Swapping side chains on a nanobody against a putative integron gene cassette protein

The target is a bacterial putative integron gene cassette protein: MPKIVVTPVFPILESVISRFYGQGALSPTRKHDDIWLEIEQSYELPDLRKILLELQALQSLDDNDLLNLWSKNSAYDFQAPIDARNFFKFFTRWIHSAVHVA

The starting nanobody, numbered sequentially like the target: QVQLQESGGGLVQAGGSLRLSCAASGRTSSLIGMAWFRQTPGKEREFVAAIELSDGITLYADSVKGRLTISRGNAKNTVSLQMNVLKPDDTAVYYCAAYLWEDGDLSIYWGQGTQVTVSS

This is the structural model for those sequences.
Amino acid sequence: MPKIVVTPVFPILESVISRFYGQGALSPTRKHDDIWLEIEQSYELPDLRKILLELQALQSLDDNDLLNLWSKNSAYDFQAPIDARNFFKFFTRWIHSAVHVA
Amino acid sequence: QVQLQESGGGLVQAGGSLRLSCAASGRTSSLIGMAWFRQTPGKEREFVAAIELSDGITLYADSVKGRLTISRGNAKNTVSLQMNVLKPDDTAVYYCAAYLWEDGDLSIYWGQGTQVTVSS
């Protein structure tokens, strides 16, 4: 009998989300930019490159899959799937900039 | 503006091997990564593997680790997917994706797909 397997598709990124957006990590005064800077400062360049690669592959998923991945790993709720899409679009832009510093 | 050409699909017996290839052509100057996804009828597209083209960093879905290997191909802007110890569950259309950084944003291009059929 096949099991329903719920494995992390993007284990590094899902760990990042859990660490910085999970239970006990959120604060009413922290904005996304503050959190993204902290993420950038918490990982070495090779790991940031892996995060970027995961973000690129995640962007290939549809909006509902993005929302589901976010919701299972974070305590922060989006109102609609498009909000999760936009979050990941801008987060990808941030990580891309951090990896490809001019 | 970017075209992807997949090749190497076919019919193979369980336990066998296939090697898929994908070549990106056109406006590829900002190509940063490539990936393989697969899809069975009635299901959503499933991530398989990805590679960053400049440094070769790879990423794999858990279901394929140790059996499937993504690598940069011999030709520029080409990736391969070596598929070993194939199972009937690996039967799917395999799609190549290309990731480009255009105008400050990620652009995603898809190939037409190549069928892989694993018979028991």
């Amino acid at each position: 009998m096949p099991k329903i397997v719920v494995t992390p598709v993007f284990p590094i990124l899902e760990s990042v989300i859990s660490r910085f957006y999970g239970q006990g990590a959120l604060s009413p005064t922290r904005k996304h930019d503050d959190i993204w800077l902290e993420i950038e400062q918490s990982y070495e360049l090779p790991d940031l490159r892996k995060i970027l690669l995961e973000l690129q592959a995640l962007q290939s998923l549809d909006d509902n899959d993005l929302l589901n991945l976010w919701s299972k790993n974070s305590a922060y709720d989006f109102q609609a799937p498009i909000d999760a899409r936009n979050f990941f679009k801008f987060f990808t832009r941030w990580i891309h900039s951090a990896v490809h510093v001019a | 503006q970017v075209q992807l050409q997949e090749s190497g699909g076919g019919l193979v017996q369980a336990g066998g091997s296939l090697r898929l290839s994908c070549a990106a052509s056109g406006r590829t100057s900002s190509l940063i990564g490539m990936a393989w996804f697969r899809q069975t009828p009635g299901k959503e597209r499933e991530f398989v593997a990805a590679i960053e083209l400049s440094d070769g960093i790879t990423l794999y879905a858990d279901s394929v680790k140790g059996r499937l290997t993504i690598s940069r191909g011999n030709a520029k802007n080409t990736v391969s997917l070596q598929m070993n110890v194939l199972k009937p569950d690996d039967t799917a259309v395999y799609y190549c994706a290309a990731y480009l950084w255009e105008d400050g944003d990620l652009s995603i291009y898809w190939g037409q797909g190549t069928q892989v059929t694993v018979s028991s």

Every statement about binding comes from a predicted interface, so structures and outcomes alike are computed rather than measured.

The first mutant combines I57S, W101L and D105S. The binder's I57 in CDR2 rests against target R49 and K50. In CDR3, W101 lies on target T92, R93 and H96, and D105 forms salt bridges with K89 and R93. Computed binding goes down sharply, and no reliable pose emerges. Losing hydrophobic surface and a charge together is probably too much.

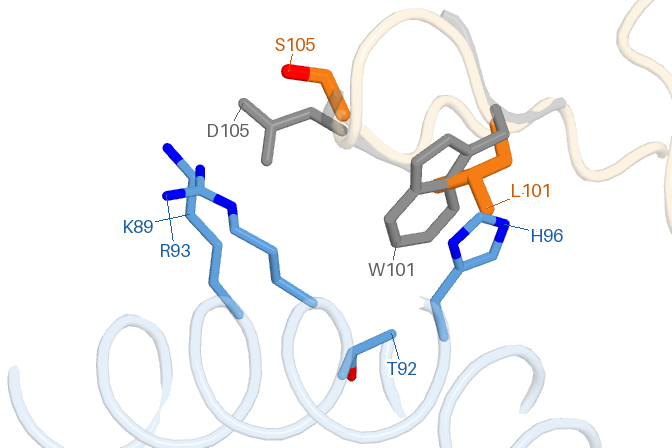
W101L and D105S overlaid on the earlier pose by target K89, T92, R93 and H96, with old side chains gray, new ones orange and target residues blue. These views use one predicted model apiece and draw its polar contacts as dashes; some don't hold up in repeat predictions, and the text doesn't count them.

Next come D55N and L59E in CDR2, where D55 pairs with target R49 and L59 touches target F10, L53 and E54. This mutant is far inferior by the score, with an uncertain placement. I suspect the glutamate, which would put negative charge beside the target's E54 and two hydrophobic residues.

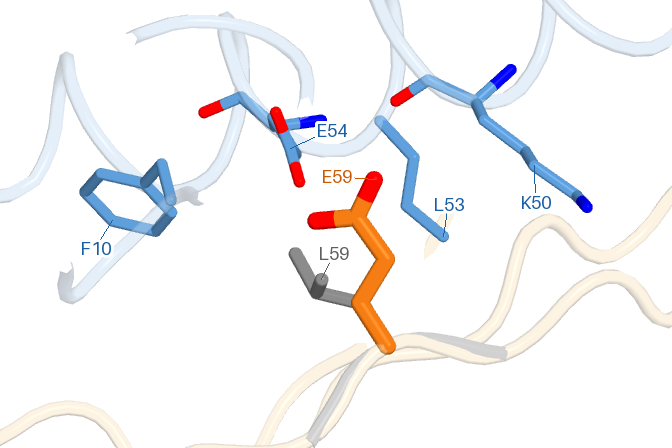
L59E overlaid on the earlier pose near target F10, L53 and E54.

A50F, W101T, D105Y and L106K follow. Besides the two CDR3 positions above, they alter A50, which sits on target L53, and L106, which contacts target Q56 and Q59. The modelled interaction gets much weaker and loses its defined pose. Crowding at 50 or the stripped CDR3 contacts could each be responsible.

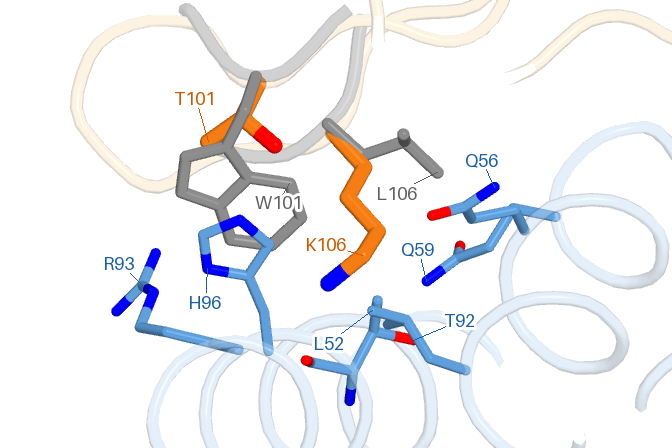
L106K and W101T overlaid on the earlier pose near target Q56, Q59, R93 and H96.

D55E lengthens the acid facing target R49, while Y99R replaces a CDR3 tyrosine that leans on target Q56 and hydrogen-bonds to S60. The pair underperforms badly in silico, leaving no dependable complex. Since glutamate keeps the charge, the arginine, arriving at an uncharged patch, is the likelier culprit.

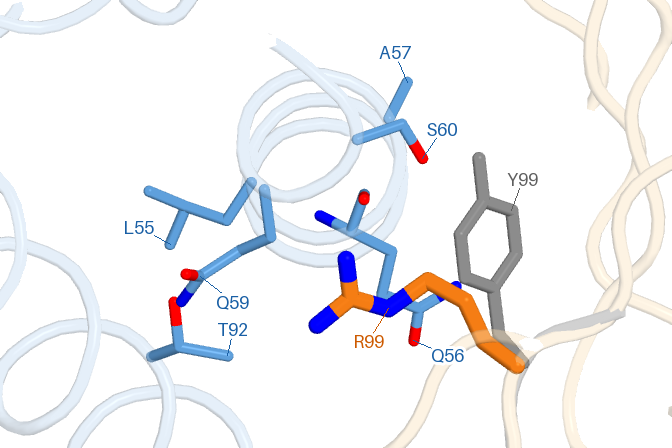
Y99R overlaid on the earlier pose near target Q56, A57 and S60.

The next mutant pairs W101L with I51Q, at a CDR2 residue that only grazes target L53. It is expected to be a much weaker binder, and its position is unresolved. Leucine may cover the target's T92, R93 and H96 poorly, though glutamine could also disturb the nanobody's own packing.

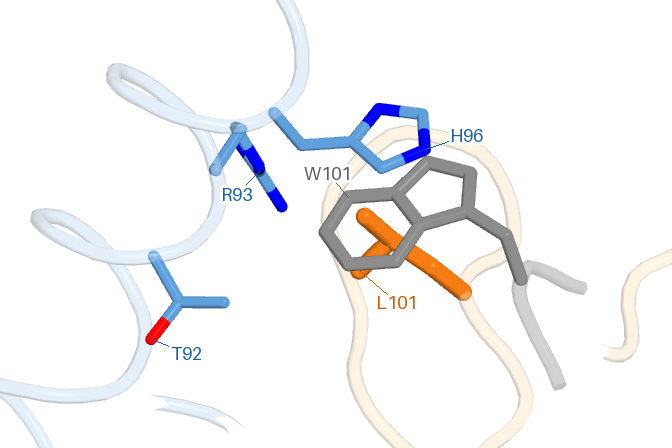
W101L with target T92, R93 and H96.

I32T changes a CDR1 residue lying against target Q56, and comes with Y99R and D105K. Computed binding falls steeply, with no trustworthy pose. Lysine at 105 would face the target's K89 and R93, plausibly turning attraction into repulsion.

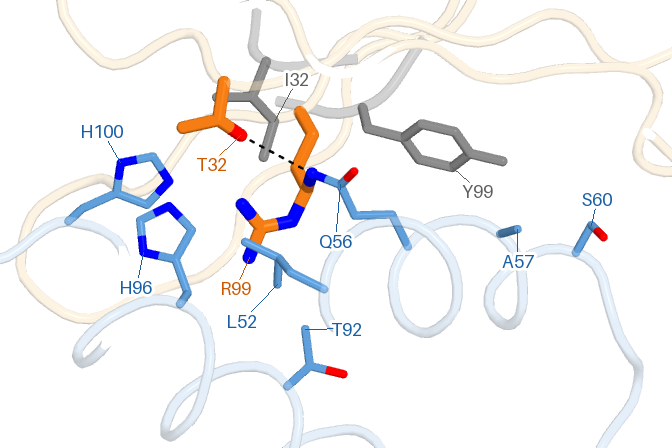
Y99R and I32T near target Q56, A57 and S60.

A50G and T58S each remove a methyl group in CDR2, where A50 contacts target L53 and T58 just brushes it. By the score the mutant is far inferior, and it cannot be placed reliably. That is a big effect for so little, suggesting that the alanine's fit or backbone stiffness matters.

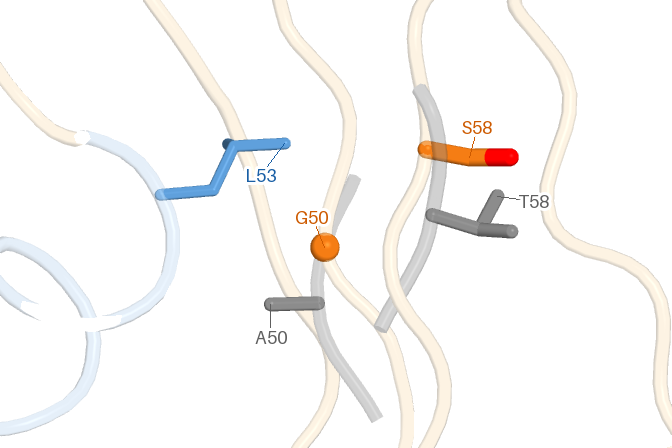
A50G and T58S with target L53.

Now E52D, D55Q, L59I and Y99W enter together. E52 hardly reaches target L53, D55 holds the salt bridge to R49, L59 covers F10, L53 and E54, and Y99 meets Q56 and S60. The modelled interaction gets stronger, making this the best design so far. W99 spreads over target L53, Q56 and A57, D52 settles against L53, and binder W101 gains a hydrogen bond to Q56. Q55 still rests on target R49, while I59 gives up F10. Better coverage of this helix may explain the gain, although no swap is isolated, and the R49 salt bridge appears dispensable.

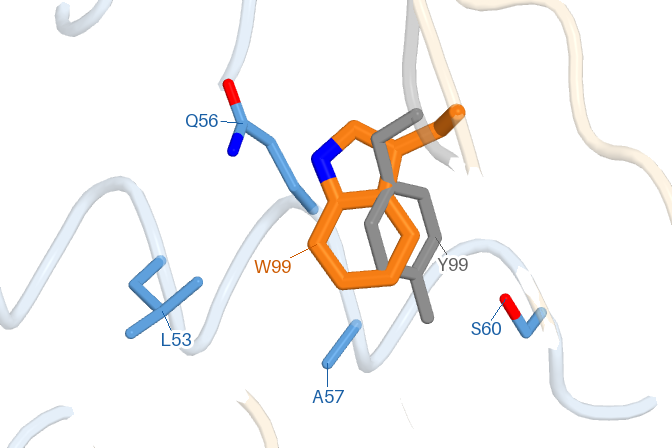
Y99W with target L53, Q56, A57 and S60.

On that background, A50L, L106K and I108P alter the contact with target L53 and two CDR3 side chains lying along Q56, Q59 and S60. Computed binding drops a long way, and the pose becomes unreliable. Leucine may not fit at 50, and proline could distort CDR3.

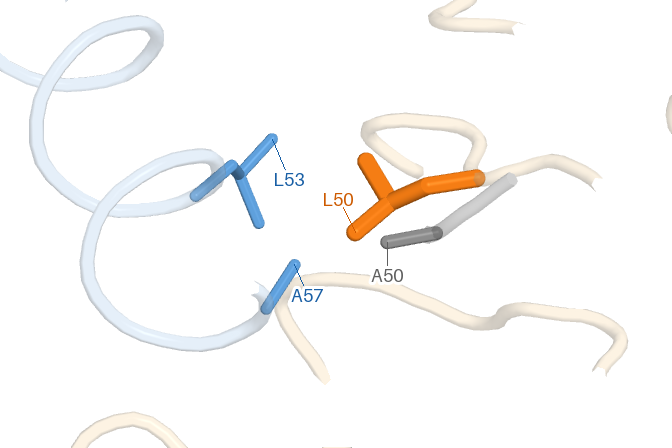
A50L with target L53 and A57.

W99A and W101G replace both CDR3 tryptophans, one on target L53, Q56 and A57, the other on Q56, T92, R93 and H96. The mutant heavily underperforms in silico and has no convincing pose. Removing both rings presumably takes away too much contact surface.

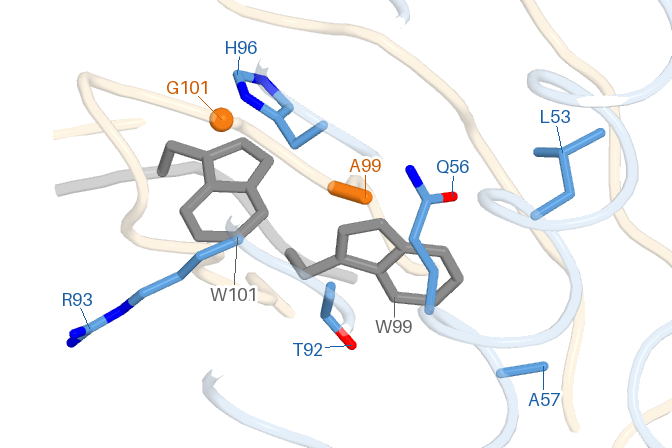
W101G and W99A with target L53, Q56, R93 and H96.

I32F, A50T, I51T and G104P come next. I32 now only skims target Q56, A50 and I51 border L53, and the backbone of G104 hydrogen-bonds to R93. A far weaker binder is expected, its orientation undetermined. Proline restricts the backbone and may break that hydrogen bond, but the other swaps could contribute.

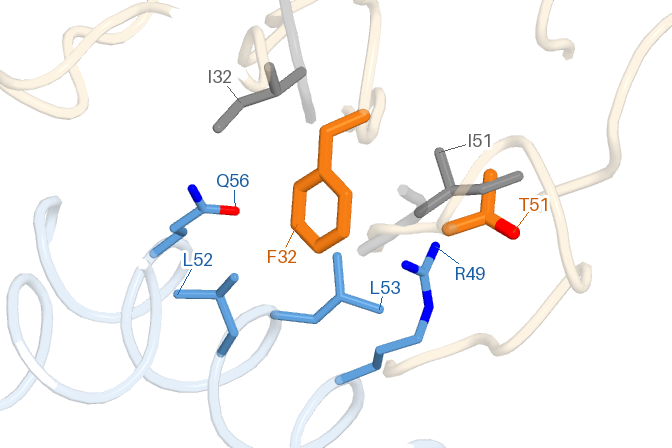
I32F and I51T near target L53 and Q56.

I51E and L106Y change a marginal contact with target L53 and the leucine on Q56 and Q59. The modelled interaction gets weaker. Y106 hydrogen-bonds to target Q56 and H96 and touches T92, but leaves Q59, while binder W101 loses T92 and its bond to Q56. The tyrosine may compete with the tryptophan, or E51, still at the fringe, may be the cost.

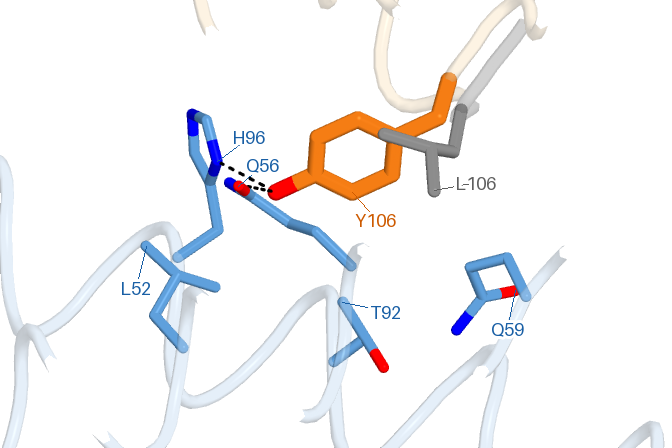
L106Y with target Q56, Q59, T92 and H96.

W101D, D105E and L106V rework the CDR3 contacts with target H96, R93, K89 and Q59. The result is inferior by the score, by a wide margin, and has no credible pose. An extra acid near target R93 apparently cannot stand in for the ring, though the two milder swaps may also hurt.

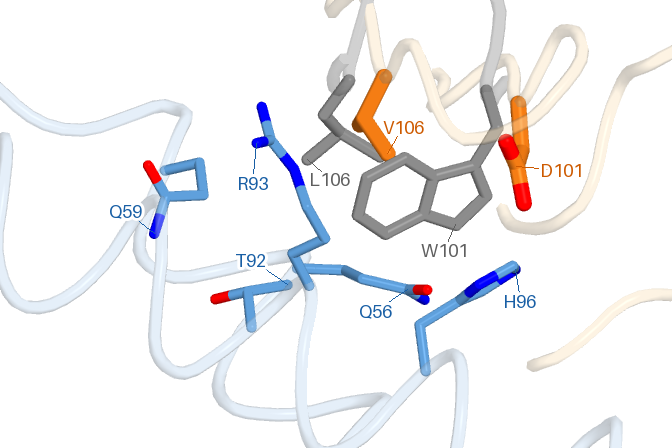
W101D and L106V overlaid on the earlier pose near target Q56, Q59, R93 and H96.

A97I enlarges a CDR3 residue that scarcely meets target S60, and W99S removes the ring from L53, Q56 and A57. Computed binding goes up, and this becomes the best design so far. S99 hydrogen-bonds to target Q56, and binder I32 regains its contact there, while I97 stays peripheral. The contacts don't fully explain the gain, but position 99 evidently need not be aromatic.

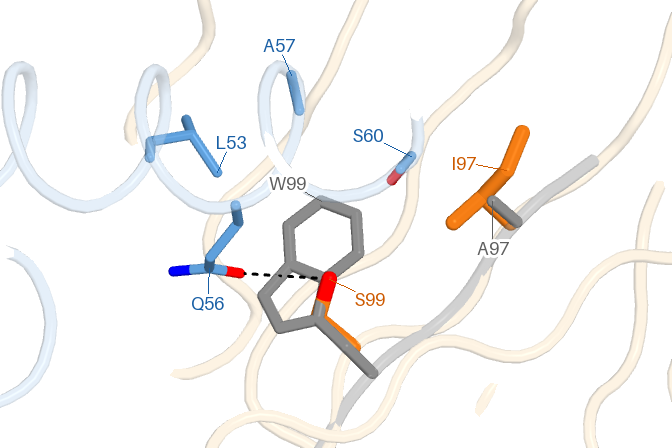
W99S and A97I with target L53, Q56, A57 and S60.

From there, G33S adds a side chain in CDR1 at the edge of target Q56, I57L reshapes the contact with R49 and K50, and S99W replaces the serine bonded to Q56. This mutant outperforms its parent in silico and is carried forward. S33 hydrogen-bonds to target Q56, and L57 keeps both partners. W99 again covers L53, Q56 and A57, now with hydrogen bonds to S60 and the Q56 backbone. Combining ring packing with polar bonds probably helps, though the credit cannot be divided.

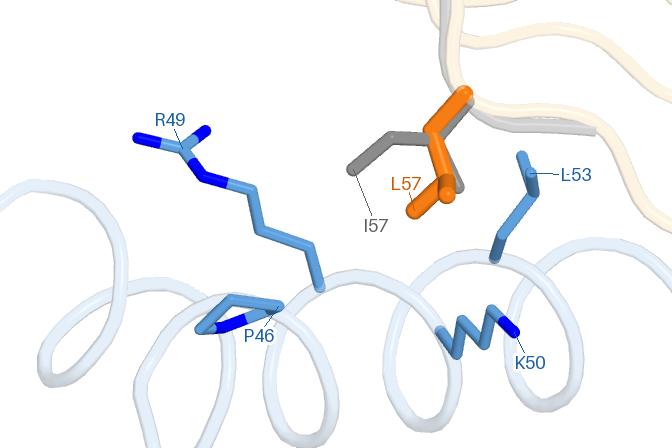
I57L with target P46, R49, K50 and L53.

S33M, A50K, I51V and L106F replace the serine bonded to target Q56, two neighbours of L53, and the leucine on Q56 and Q59. The modelled interaction is far weaker, with no settled pose. Methionine forfeits the hydroxyl, and lysine would crowd a charge against target L53, either of which might account for it.

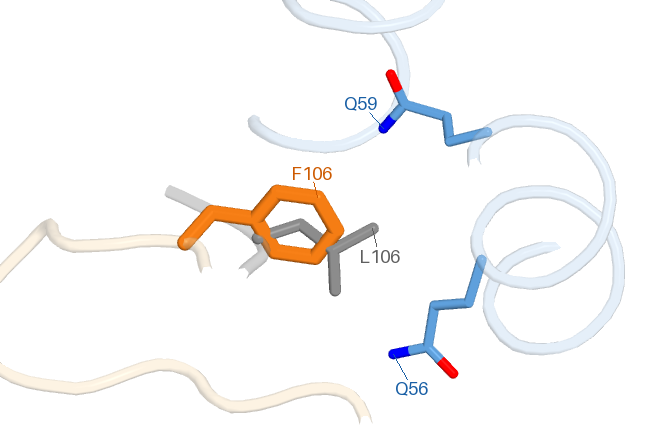
L106F overlaid on the earlier pose near target Q56 and Q59.

The overall best carries G33S, E52D, D55Q, I57L, L59I, A97I and Y99W. Its interface is confidently predicted, and it is expected to be a much stronger binder than the start: QVQLQESGGGLVQAGGSLRLSCAASGRTSSLISMAWFRQTPGKEREFVAAIDLSQGLTIYADSVKGRLTISRGNAKNTVSLQMNVLKPDDTAVYYCIAWLWEDGDLSIYWGQGTQVTVSS

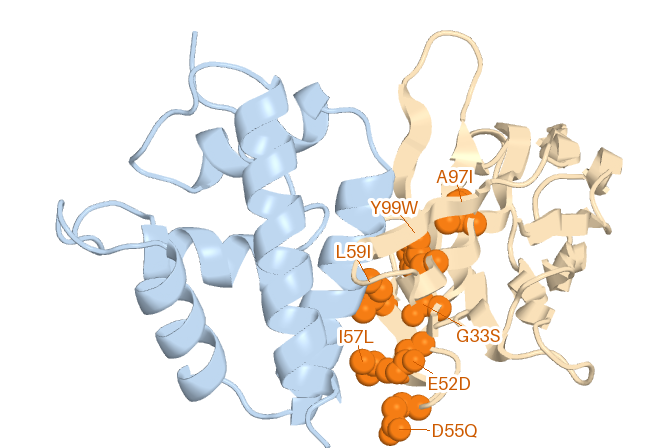
The final complex, target pale blue and binder pale orange, with side chains that differ from the start as orange spheres.

The predictions favor a binder that covers the target's helix from R49 to S60 with mostly uncharged side chains and reaches across to T92, R93 and H96. Target Q56 is the hub, accepting a small hydroxyl at binder position 33 and either tryptophan or serine at 99, with tryptophan in the best design. Aliphatic residues suit 57, 59, 106 and 108, and neutral glutamine serves at 55. Framework F37, F47 and W110 add packing around target F10, A57 and S60, and binder R45 pairs with target D62, although none of these was varied.

The predictions also favor keeping the binder's A50 against target L53, and its W101, G104 and D105 around target R93. Every mutant changing any of these four fared much worse in silico, though always alongside other swaps. With the same caveat, they argue against an acid at 59, positive charge at 50, 99, 105 or 106, and proline at 104 or 108.